The target is a NUMOD4 domain-containing protein from Clostridium.

Target sequence: MLLKIPGYNNYFLSDDGRVFNKDMKELKLRQFKNTSYVRLSKDGIRKTLSVNKLLFDIYNLQETHLPLGDDEIGVRYNYSHYFFTNKLRCYNVKTRRFLKPIIRNDYISYSLCINKRKTVVYPLNYLRSFFKEDNLCV

Starting antibody Fv, numbered sequentially along each chain: VH: EVQLVESGGGLVQPGGSLRLSCAASGFDFEDYDMDWVRQAPGKGLEWVADVDPYDDSKIYNQRFKGRFTLSVDRSKNTLYLQMNSLRAEDTAVYYCARSVVALNFMDYWGQGTLVTVSS VL: DIQMTQSPSSLSASVGDRVTITCKASQDISSNLAWYQQKPGKAPKLLIYSASDLETGVPSRFSGSGSGTDFTLTISSLQPEDFATYYCQQQSKRPYTFGQGTKVEIK

Predicted structure:
């Protein structure tokens, strides 16, 4: 999943911390100790941003509160309060409950309520694009 | 093993030009910013400019009014400072330094090269 | 430009003394400050980055503190090799300006 970096119309951040330009070229990250930085251009001016801070601000990746099993990994669905897991479960952080799946023709889906709108989402399609790093955009 | 070796300093007349070089070794040249910092005799330190060798982006101290130009040769791991229209106040030791991206402090410095601008 | 003002401009101290050097920024620079040591005829050497982080290989008698506009470099027990000039540098906004320096002399 790629999301636009606020204030930087030509740049996108993945939920695993990779940064891409508008041509879908992955940018080189600069390391110092345990911190990653990316250099962007805004109106011809060089800007350097912390990738860890961007992940927090854009994706709000705080997985310490998820009641997942030992081998279970959660991925947030967009900017929502829902997480999908690699076991095709859906967790609602606001209600602190796993949703009941909708099973139809051997497909698993969930009815999510985001901004007071109900949307049916297929976790496998979402997770497949997350795990295909080189094909996430374009 | 990080080494920065400046060269090209010397005596030059006012209005003249000089090109300084900085040969870098012991690190990946494209992973850091490269800076020039100068120090007039008996004076403090003054930041001149930096360049990111990865994307060739350059930023200059406006005090030099476009008289100084940075360039890099990635195949030689070498940073250059072209100085034009030199003035007596440009007399200084010129240091090449490596700076950490985002934090902008200079963790390795060369030995410096002396530029003397005198009639 | 952000002006950096060091205090004192020079000081005399004996081996074993606690030495404190201050640096004041003309505007808030958060923790974006580095300290350098320079001996005569040598290039500056990094001591402290990000106001309080000790560079690798720098003795633990050096410490940095402060944020915002007021910063301090402390040498807890001065050694013979510490007689030098010390510079602060703000790392917040180009041009990355330096303080005027503080010369630490033996007396």
């Amino acid at each position: 999943m790629l999301l636009k970096i606020p204030g930087y119309n030509n740049y996108f951040l993945s939920d695993d911390g990779r940064v891409f330009n508008k041509d879908m070229k992955e940018l080189k990250l600069r390391q110092f100790k345990n911190t990653s930085y990316v250099r962007l251009s805004k109106d011809g001016i060089r800007k350097t941003l912390s990738v860890n801070k961007l992940l927090f601000d854009i994706y709000n990746l705080q997985e310490t509160h998820l009641p997942l099993g030992d081998d279970e990994i959660g991925v947030r669905y967009n900017y929502s309060h829902y997480f999908f897991t690699n076991k095709l479960r859906c967790y609602n952080v606001k209600t602190r409950r796993f949703l009941k799946p909708i099973i139809r023709n051997d497909y698993i889906s969930y009815s999510l309520c985001i901004n007071k709108r109900k949307t049916v989402v297929y976790p496998l399609n979402y997770l497949r694009s997350f795990f295909k790093e080189d094909n996430l955009c374009v | 093993e990080v080494q920065l070796v400046e060269s090209g300093g010397g005596l030059v007349q006012p209005g003249g030009s000089l090109r300084l070089s900085c040969a870098a070794s012991g690190f990946d040249f494209e992973d850091y910013d490269m800076d020039w910092v100068r120090q007039a005799p008996g004076k403090g330190l003054e930041w001149v400019a930096d360049v990111d060798p990865y994307d060739d982006s350059k930023i200059y101290n406006q005090r030099f009014k476009g008289r100084f130009t940075l360039s890099v040769d990635r195949s030689k791991n070498t940073l250059y400072l072209q100085m034009n229209s030199l003035r007596a106040e440009d007399t200084a030791v010129y240091y090449c330094a490596r700076s950490v991206v985002a934090l902008n402090f200079m963790d390795y410095w060369g030995q410096g090269t002396l530029v003397t601008v005198s009639s | 430009d952000i002006q950096m003002t060091q205090s004192p401009s020079s000081l005399s101290a004996s081996v074993g003394d606690r030495v404190t050097i201050t640096c004041k920024a003309s505007q808030d620079i958060s923790s974006n400050l580095a300290w350098y040591q320079q001996k005569p005829g040598k290039a500056p050497k990094l001591l402290i980055y990000s106001a309080s982080d000790l560079e690798t290989g720098v003795p633990s008698r050096f410490s940095g503190s402060g944020s915002g506009t007021d910063f301090t470099l402390t040498i807890s027990s001065l050694q013979p090799e510490d007689f030098a000039t010390y510079y602060c540098q703000q790392q917040s906004k180009r041009p990355y300006t330096f303080g005027q320096g503080t010369k630490v002399e033996i007396k």

All structures and outcomes come from computational prediction, not measurement, and real binding may differ.

The first mutant is heavy-chain Asp55→Trp + Ser57→Glu + light-chain Tyr49→Trp. In CDR-H2, Asp55 has no stable contact and Ser57 hydrogen-bonds to target Arg46, while framework Tyr49 rests against target Phe32. Following these replacements, the binder is predicted to bind more weakly. No reliable pose emerges, and the three effects cannot be separated. The starting design remains the incumbent, the best design so far.

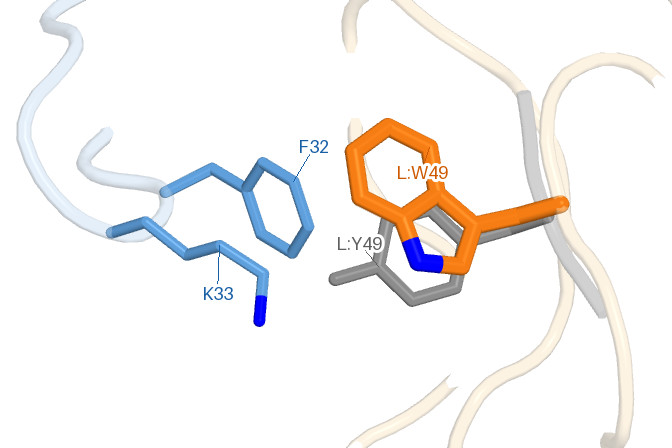
Light-chain Tyr49→Trp beside target Phe32 and Lys33, with the old side chain gray, the new one orange and target residues blue. Only one of the repeated predictions is pictured each time, with dashes for its possible hydrogen bonds; the discussion ignores those that don't recur across predictions.

Heavy-chain Asp31→Ile + Phe105→Tyr alters a CDR-H1 salt bridge to target Lys28 and a CDR-H3 contact with target Phe32. If this pair is introduced, binding is expected to weaken. The binding geometry becomes uncertain. The lost charge or the added hydroxyl could be responsible, and neither replacement is kept.

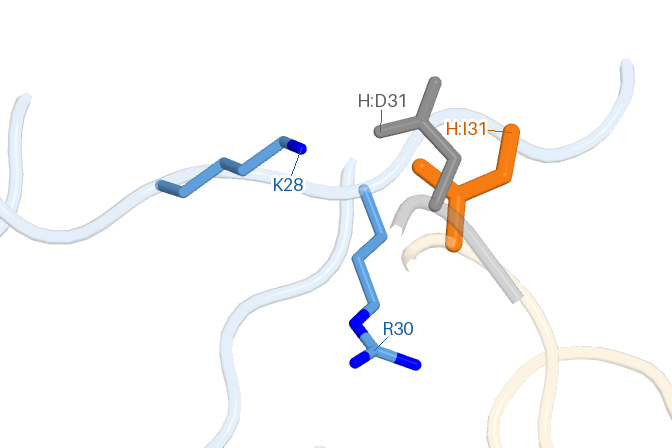
Heavy-chain Asp31→Ile with target Lys28 and Arg30.

Heavy-chain Asp52→Leu replaces a CDR-H2 residue that forms salt bridges with target Arg30 and Arg39 and also packs against the latter. The mutant shows a predicted loss of affinity and is dropped. Its placement on the target is unresolved. Leucine is similar in size to aspartate but uncharged, so the two arginines probably need an acidic partner here.

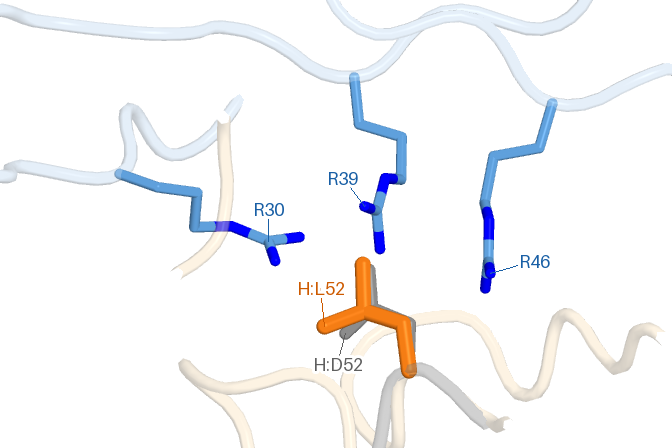
Heavy-chain Asp52→Leu, overlaid on the earlier pose, with target Arg30, Arg39 and Arg46.

In heavy-chain Asp50→Gly + Ile59→Asn + Val100→Arg, the original CDR-H2 residues both meet target Arg46, Asp50 through a salt bridge and Ile59 only marginally. Val100, in CDR-H3, lies against target Phe32. Of the incumbent and this mutant, the better predicted binder is the incumbent. The mutant has no dependable pose. Removing an acid while adding an arginine plausibly suits this basic surface poorly.

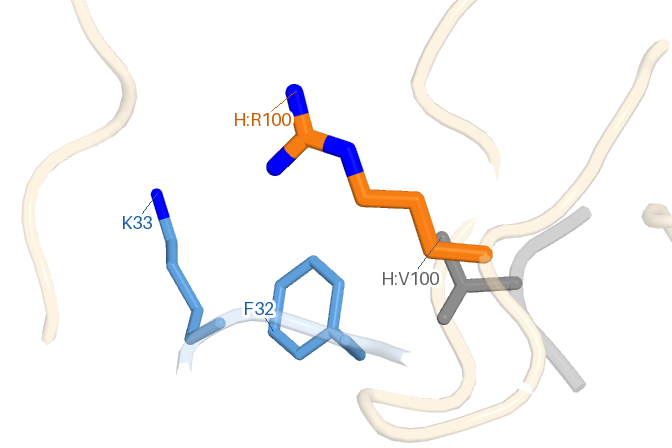
Heavy-chain Val100→Arg, overlaid on the earlier pose, with target Phe32 and Lys33.

Heavy-chain Ser57→Tyr + Ile59→Trp changes two CDR-H2 neighbors of target Arg46, which the serine hydrogen-bonds to and the isoleucine only grazes. Once both are introduced, the design becomes a much tighter binder in the prediction. Tyr57 packs against Arg46 and hydrogen-bonds to the backbone of Gly44 in a target loop, while Trp59 packs against target Arg39 and Arg46. Aromatic rings offer broad surfaces and cation–π attraction to arginines, which may explain the gain, although each ring's share is unknown. This mutant becomes the incumbent.

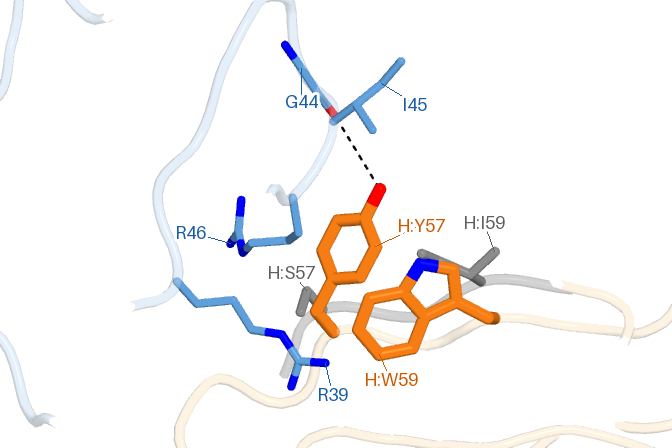
Heavy-chain Ser57→Tyr + Ile59→Trp with target Arg39, Gly44, Ile45 and Arg46.

The next mutant is heavy-chain Tyr57→Leu + Val100→Ile + light-chain Tyr49→Glu. Tyr57 engages target Gly44 and Arg46, and the other two residues touch target Phe32. Following these replacements, modelled binding is far weaker, and the incumbent stands. No clear pose is found. Leucine lacks tyrosine's ring and hydroxyl, and glutamate is a poor partner for a phenyl ring, so either could contribute.

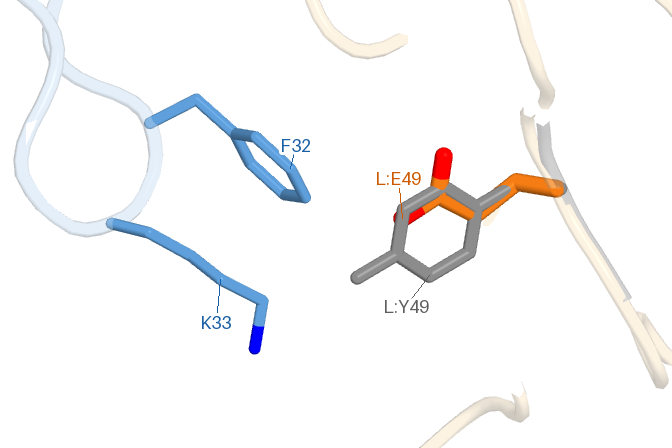
Light-chain Tyr49→Glu, overlaid on the earlier pose, with target Phe32 and Lys33.

Heavy-chain Tyr54→Leu + Tyr57→Leu + Leu103→Glu involves three parts of the site. Tyr54 in CDR-H2 lies against target Lys28 and Arg30, Tyr57 meets target Gly44 and Arg46, and Leu103 in CDR-H3 contacts target Phe32. If these replacements are made, binding is expected to weaken sharply, so none is retained. The complex is poorly defined. As in the preceding mutant, Tyr57 is lost and an acid replaces a partner of Phe32, making both changes suspect without isolating either.

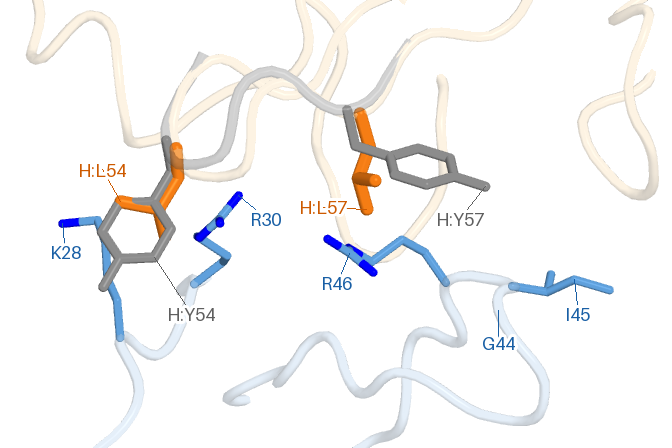
Heavy-chain Tyr54→Leu + Tyr57→Leu, overlaid on the earlier pose, with target Lys28, Arg30, Gly44 and Arg46.

Heavy-chain Asp33→Tyr replaces the CDR-H1 residue that forms a salt bridge with target Arg39. The result is a large predicted loss of affinity, and Asp33 stays. The mutant cannot be placed reliably. Although aromatic rings can pair with arginine, this position appears to need a compact, negatively charged side chain.

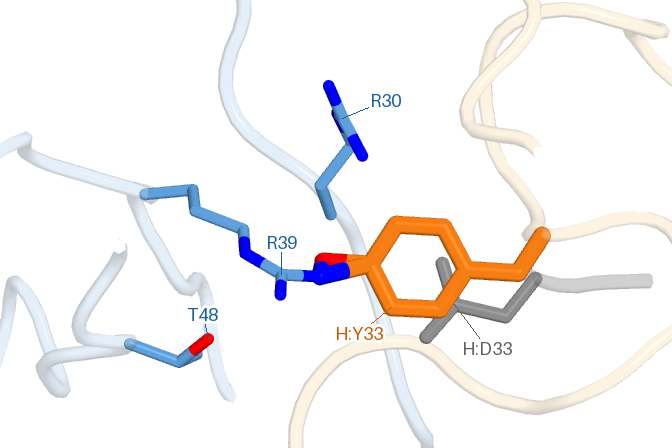
Heavy-chain Asp33→Tyr with target Arg30, Arg39 and Thr48.

Heavy-chain Tyr57→Trp + Val101→Gln + Leu103→Tyr enlarges three side chains. Tyr57 contacts target Gly44 and Arg46, while in CDR-H3 Val101 rests on target Arg30 and Leu103 on target Phe32. Of the two designs, the incumbent is by far the better predicted binder. The mutant yields no trustworthy pose. Crowding or loss of the tyrosine hydrogen bond at position 57 is plausible, but the cause is unresolved.

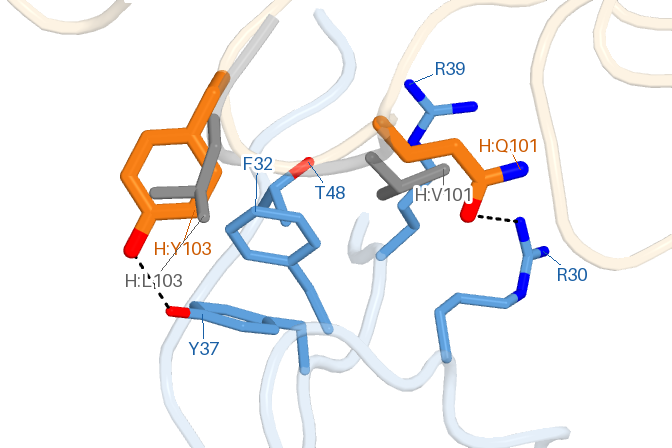
Heavy-chain Val101→Gln + Leu103→Tyr with target Arg30, Phe32, Tyr37 and Arg39.

In heavy-chain Glu30→Tyr + Asp31→Glu + Val101→Ile, the original Glu30 of CDR-H1 only brushes target Lys28 and Arg30, Asp31 forms a salt bridge with Lys28, and Val101 packs against Arg30. Once these replacements are introduced, predicted binding is neither appreciably tighter nor weaker. Tyr30 remains peripheral. Glu31 keeps the salt bridge, lies against Arg30 and hydrogen-bonds to the backbone of target Gln31, while Ile101 additionally reaches target Arg39 and Thr48. The extra contacts bring no evident net benefit, and the incumbent is retained.

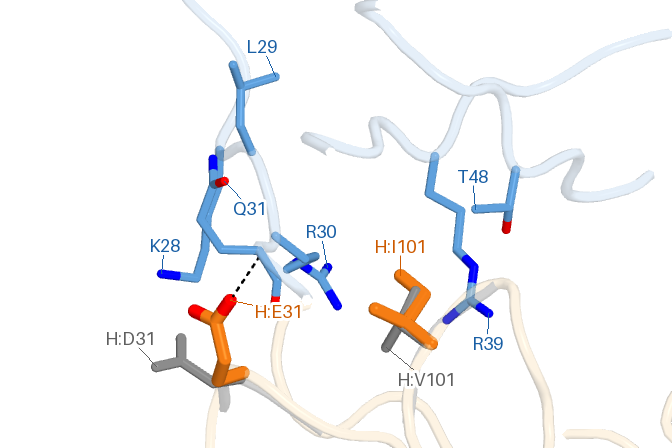
Heavy-chain Asp31→Glu + Val101→Ile, with the old binder overlaid on the new pose, near target Lys28, Arg30, Gln31, Arg39 and Thr48.

Heavy-chain Glu30→Ile + Asp33→Gly removes two CDR-H1 acids, the first at the fringe of target Lys28 and Arg30, the second paired with target Arg39. Following this change, the binder is predicted to bind much more weakly, and it is set aside. Its pose is indeterminate. Loss of Asp33 is the likelier cause, since replacing it alone was already costly, whereas the preceding mutant tolerated losing Glu30.

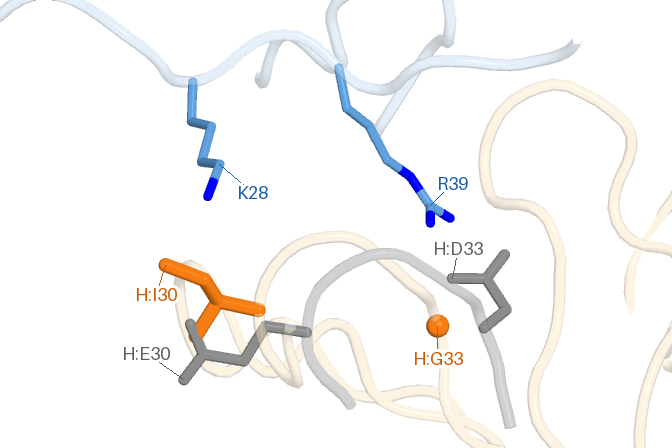
Heavy-chain Glu30→Ile + Asp33→Gly with target Lys28 and Arg39.

Heavy-chain Asp31→Ser replaces the acid paired with target Lys28 by a small neutral residue. If it is introduced, binding is expected to improve. Ser31 makes only glancing contact with Lys28 and target Arg30, so the contacts do not explain the gain. A salt bridge to a flexible loop lysine may barely repay the cost of shedding water. Ser31 is carried forward in the new incumbent.

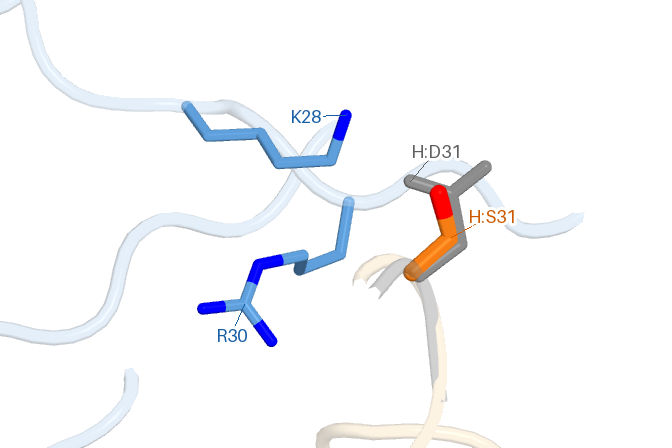
Heavy-chain Asp31→Ser, with the old binder overlaid on the new pose, near target Lys28 and Arg30.

Heavy-chain Leu103→Ile exchanges a CDR-H3 partner of target Phe32 for its isomer. The mutant shows a large predicted drop in affinity and is not adopted. Ile103 still packs against Phe32, so no lost contact accounts for this. Branching closer to the backbone may alter the fit or the loop's conformation, suggesting that shape matters here as well as hydrophobicity.

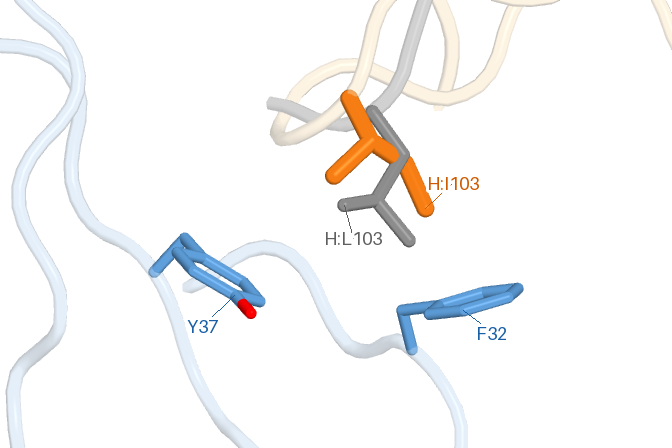
Heavy-chain Leu103→Ile with target Phe32 and Tyr37.

The next mutant is heavy-chain Tyr54→Leu + Val100→Ile + light-chain Lys93→Arg. In the incumbent, Tyr54 packs against target Lys28 and Arg30 and hydrogen-bonds to the Lys28 backbone, Val100 touches target Phe32, and Lys93 in CDR-L3 has no persistent contact. Of the two designs, the better predicted binder is the mutant, which becomes the incumbent. Leu54 keeps the packing without the hydrogen bond, Ile100 stays against Phe32, and Arg93 has no steady partner either. A better nonpolar fit is possible, but no single replacement can be credited. Both heavy-chain replacements appeared earlier in much weaker mutants, which suggests that their companions caused those losses.

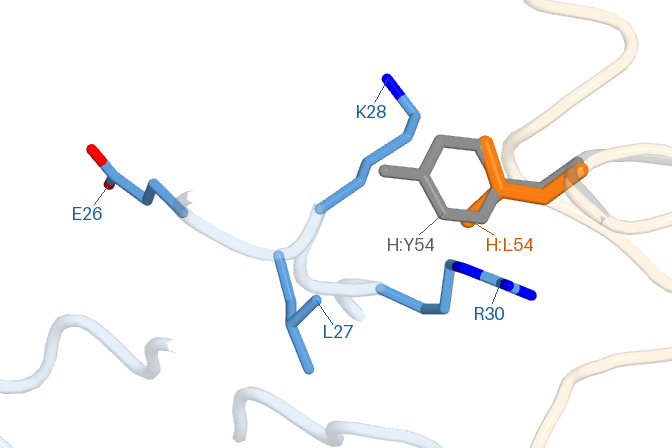
Heavy-chain Tyr54→Leu with target Glu26, Leu27, Lys28 and Arg30.

Heavy-chain Asp33→Gly, now on its own, removes the side chain that forms a salt bridge with target Arg39. Once it is introduced, the design becomes a far weaker binder in the prediction, and the incumbent is unchanged. No convincing pose remains. Because both bulky tyrosine and tiny glycine are unfavorable here, the missing carboxylate is a better explanation than crowding alone.

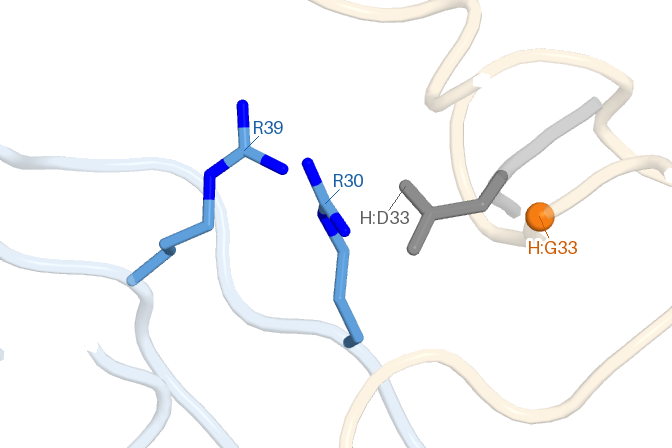
Heavy-chain Asp33→Gly with target Arg30 and Arg39.

Heavy-chain Asp52→Gln puts a neutral amide in place of the acid bridging target Arg30 and Arg39. Following this replacement, computed binding is much weaker, so Asp52 is kept. The pose is again uncertain. Glutamine can form hydrogen bonds yet, like leucine, lowers predicted affinity, implying that polarity does not substitute for charge between these arginines.

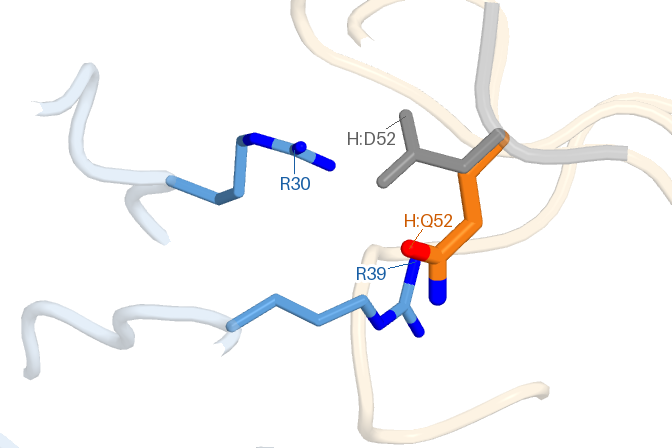
Heavy-chain Asp52→Gln, overlaid on the earlier pose, with target Arg30 and Arg39.

Heavy-chain Asp28→Ser + Leu54→Gln + light-chain Tyr49→Trp acts on a CDR-H1 salt bridge to target Lys28, CDR-H2 packing against Lys28 and target Arg30, and the framework contact with target Phe32. If these replacements are introduced, binding is expected to weaken greatly, and they are discarded. No well-defined complex results. With Ser31 already in place, losing Asp28 may leave Lys28 without an acidic partner, although the more polar Gln54 or the larger Trp49 could also be responsible.

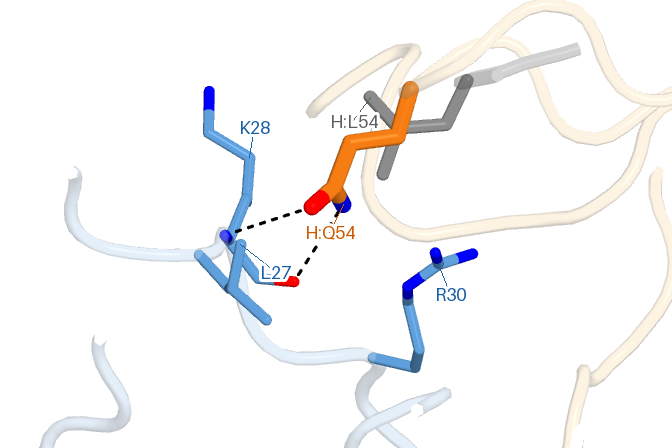
Heavy-chain Leu54→Gln with target Leu27, Lys28 and Arg30.

The best design overall carries heavy-chain Asp31→Ser + Tyr54→Leu + Ser57→Tyr + Ile59→Trp + Val100→Ile + light-chain Lys93→Arg. It is predicted to bind far better than the starting design, with moderate confidence in the modelled interface.

Final sequence: VH: EVQLVESGGGLVQPGGSLRLSCAASGFDFESYDMDWVRQAPGKGLEWVADVDPLDDYKWYNQRFKGRFTLSVDRSKNTLYLQMNSLRAEDTAVYYCARSIVALNFMDYWGQGTLVTVSS VL: DIQMTQSPSSLSASVGDRVTITCKASQDISSNLAWYQQKPGKAPKLLIYSASDLETGVPSRFSGSGSGTDFTLTISSLQPEDFATYYCQQQSRRPYTFGQGTKVEIK

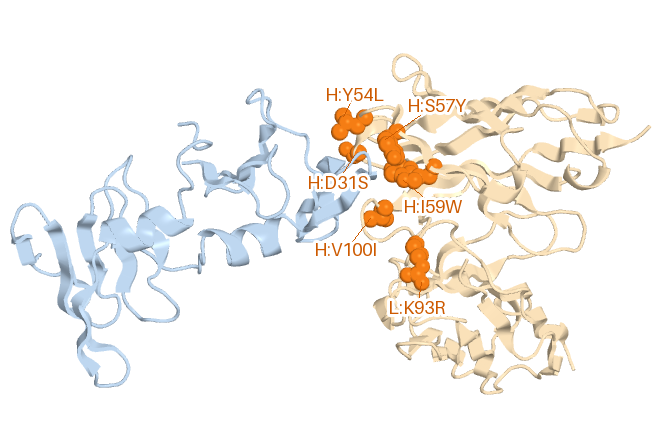
The final complex, with the target pale blue, the binder pale orange and side chains that differ from the start shown as orange spheres.

Against this target, the predictions favor acids and aromatic rings directed at the strand arginines, together with nonpolar packing around Phe32. The clearest requirements are heavy-chain Asp33, paired with target Arg39, and heavy-chain Asp52, paired with target Arg30 and Arg39. The largest gain comes from heavy-chain Tyr57 and Trp59 together, which cover target Arg46 and reach Gly44 and Arg39. Heavy-chain Asp28 and Asp55 also form salt bridges in the final model, with target Lys28 and Arg46 respectively, though neither is tested alone. Nearby, heavy-chain position 31 does better with serine than aspartate, and position 54 accepts leucine.

Target Phe32 is met by heavy-chain Ile100, Leu103 and Phe105 and light-chain Tyr49. Heavy-chain Val101 rests on target Arg30, and heavy-chain Ala102 on target Tyr37 and Thr48. The predictions argue against neutralizing heavy-chain position 33 or 52 and against reshaping Leu103, even to isoleucine. On weaker evidence from combined replacements, they also disfavor exchanging heavy-chain Tyr57 or light-chain Tyr49 and placing charged residues against target Phe32.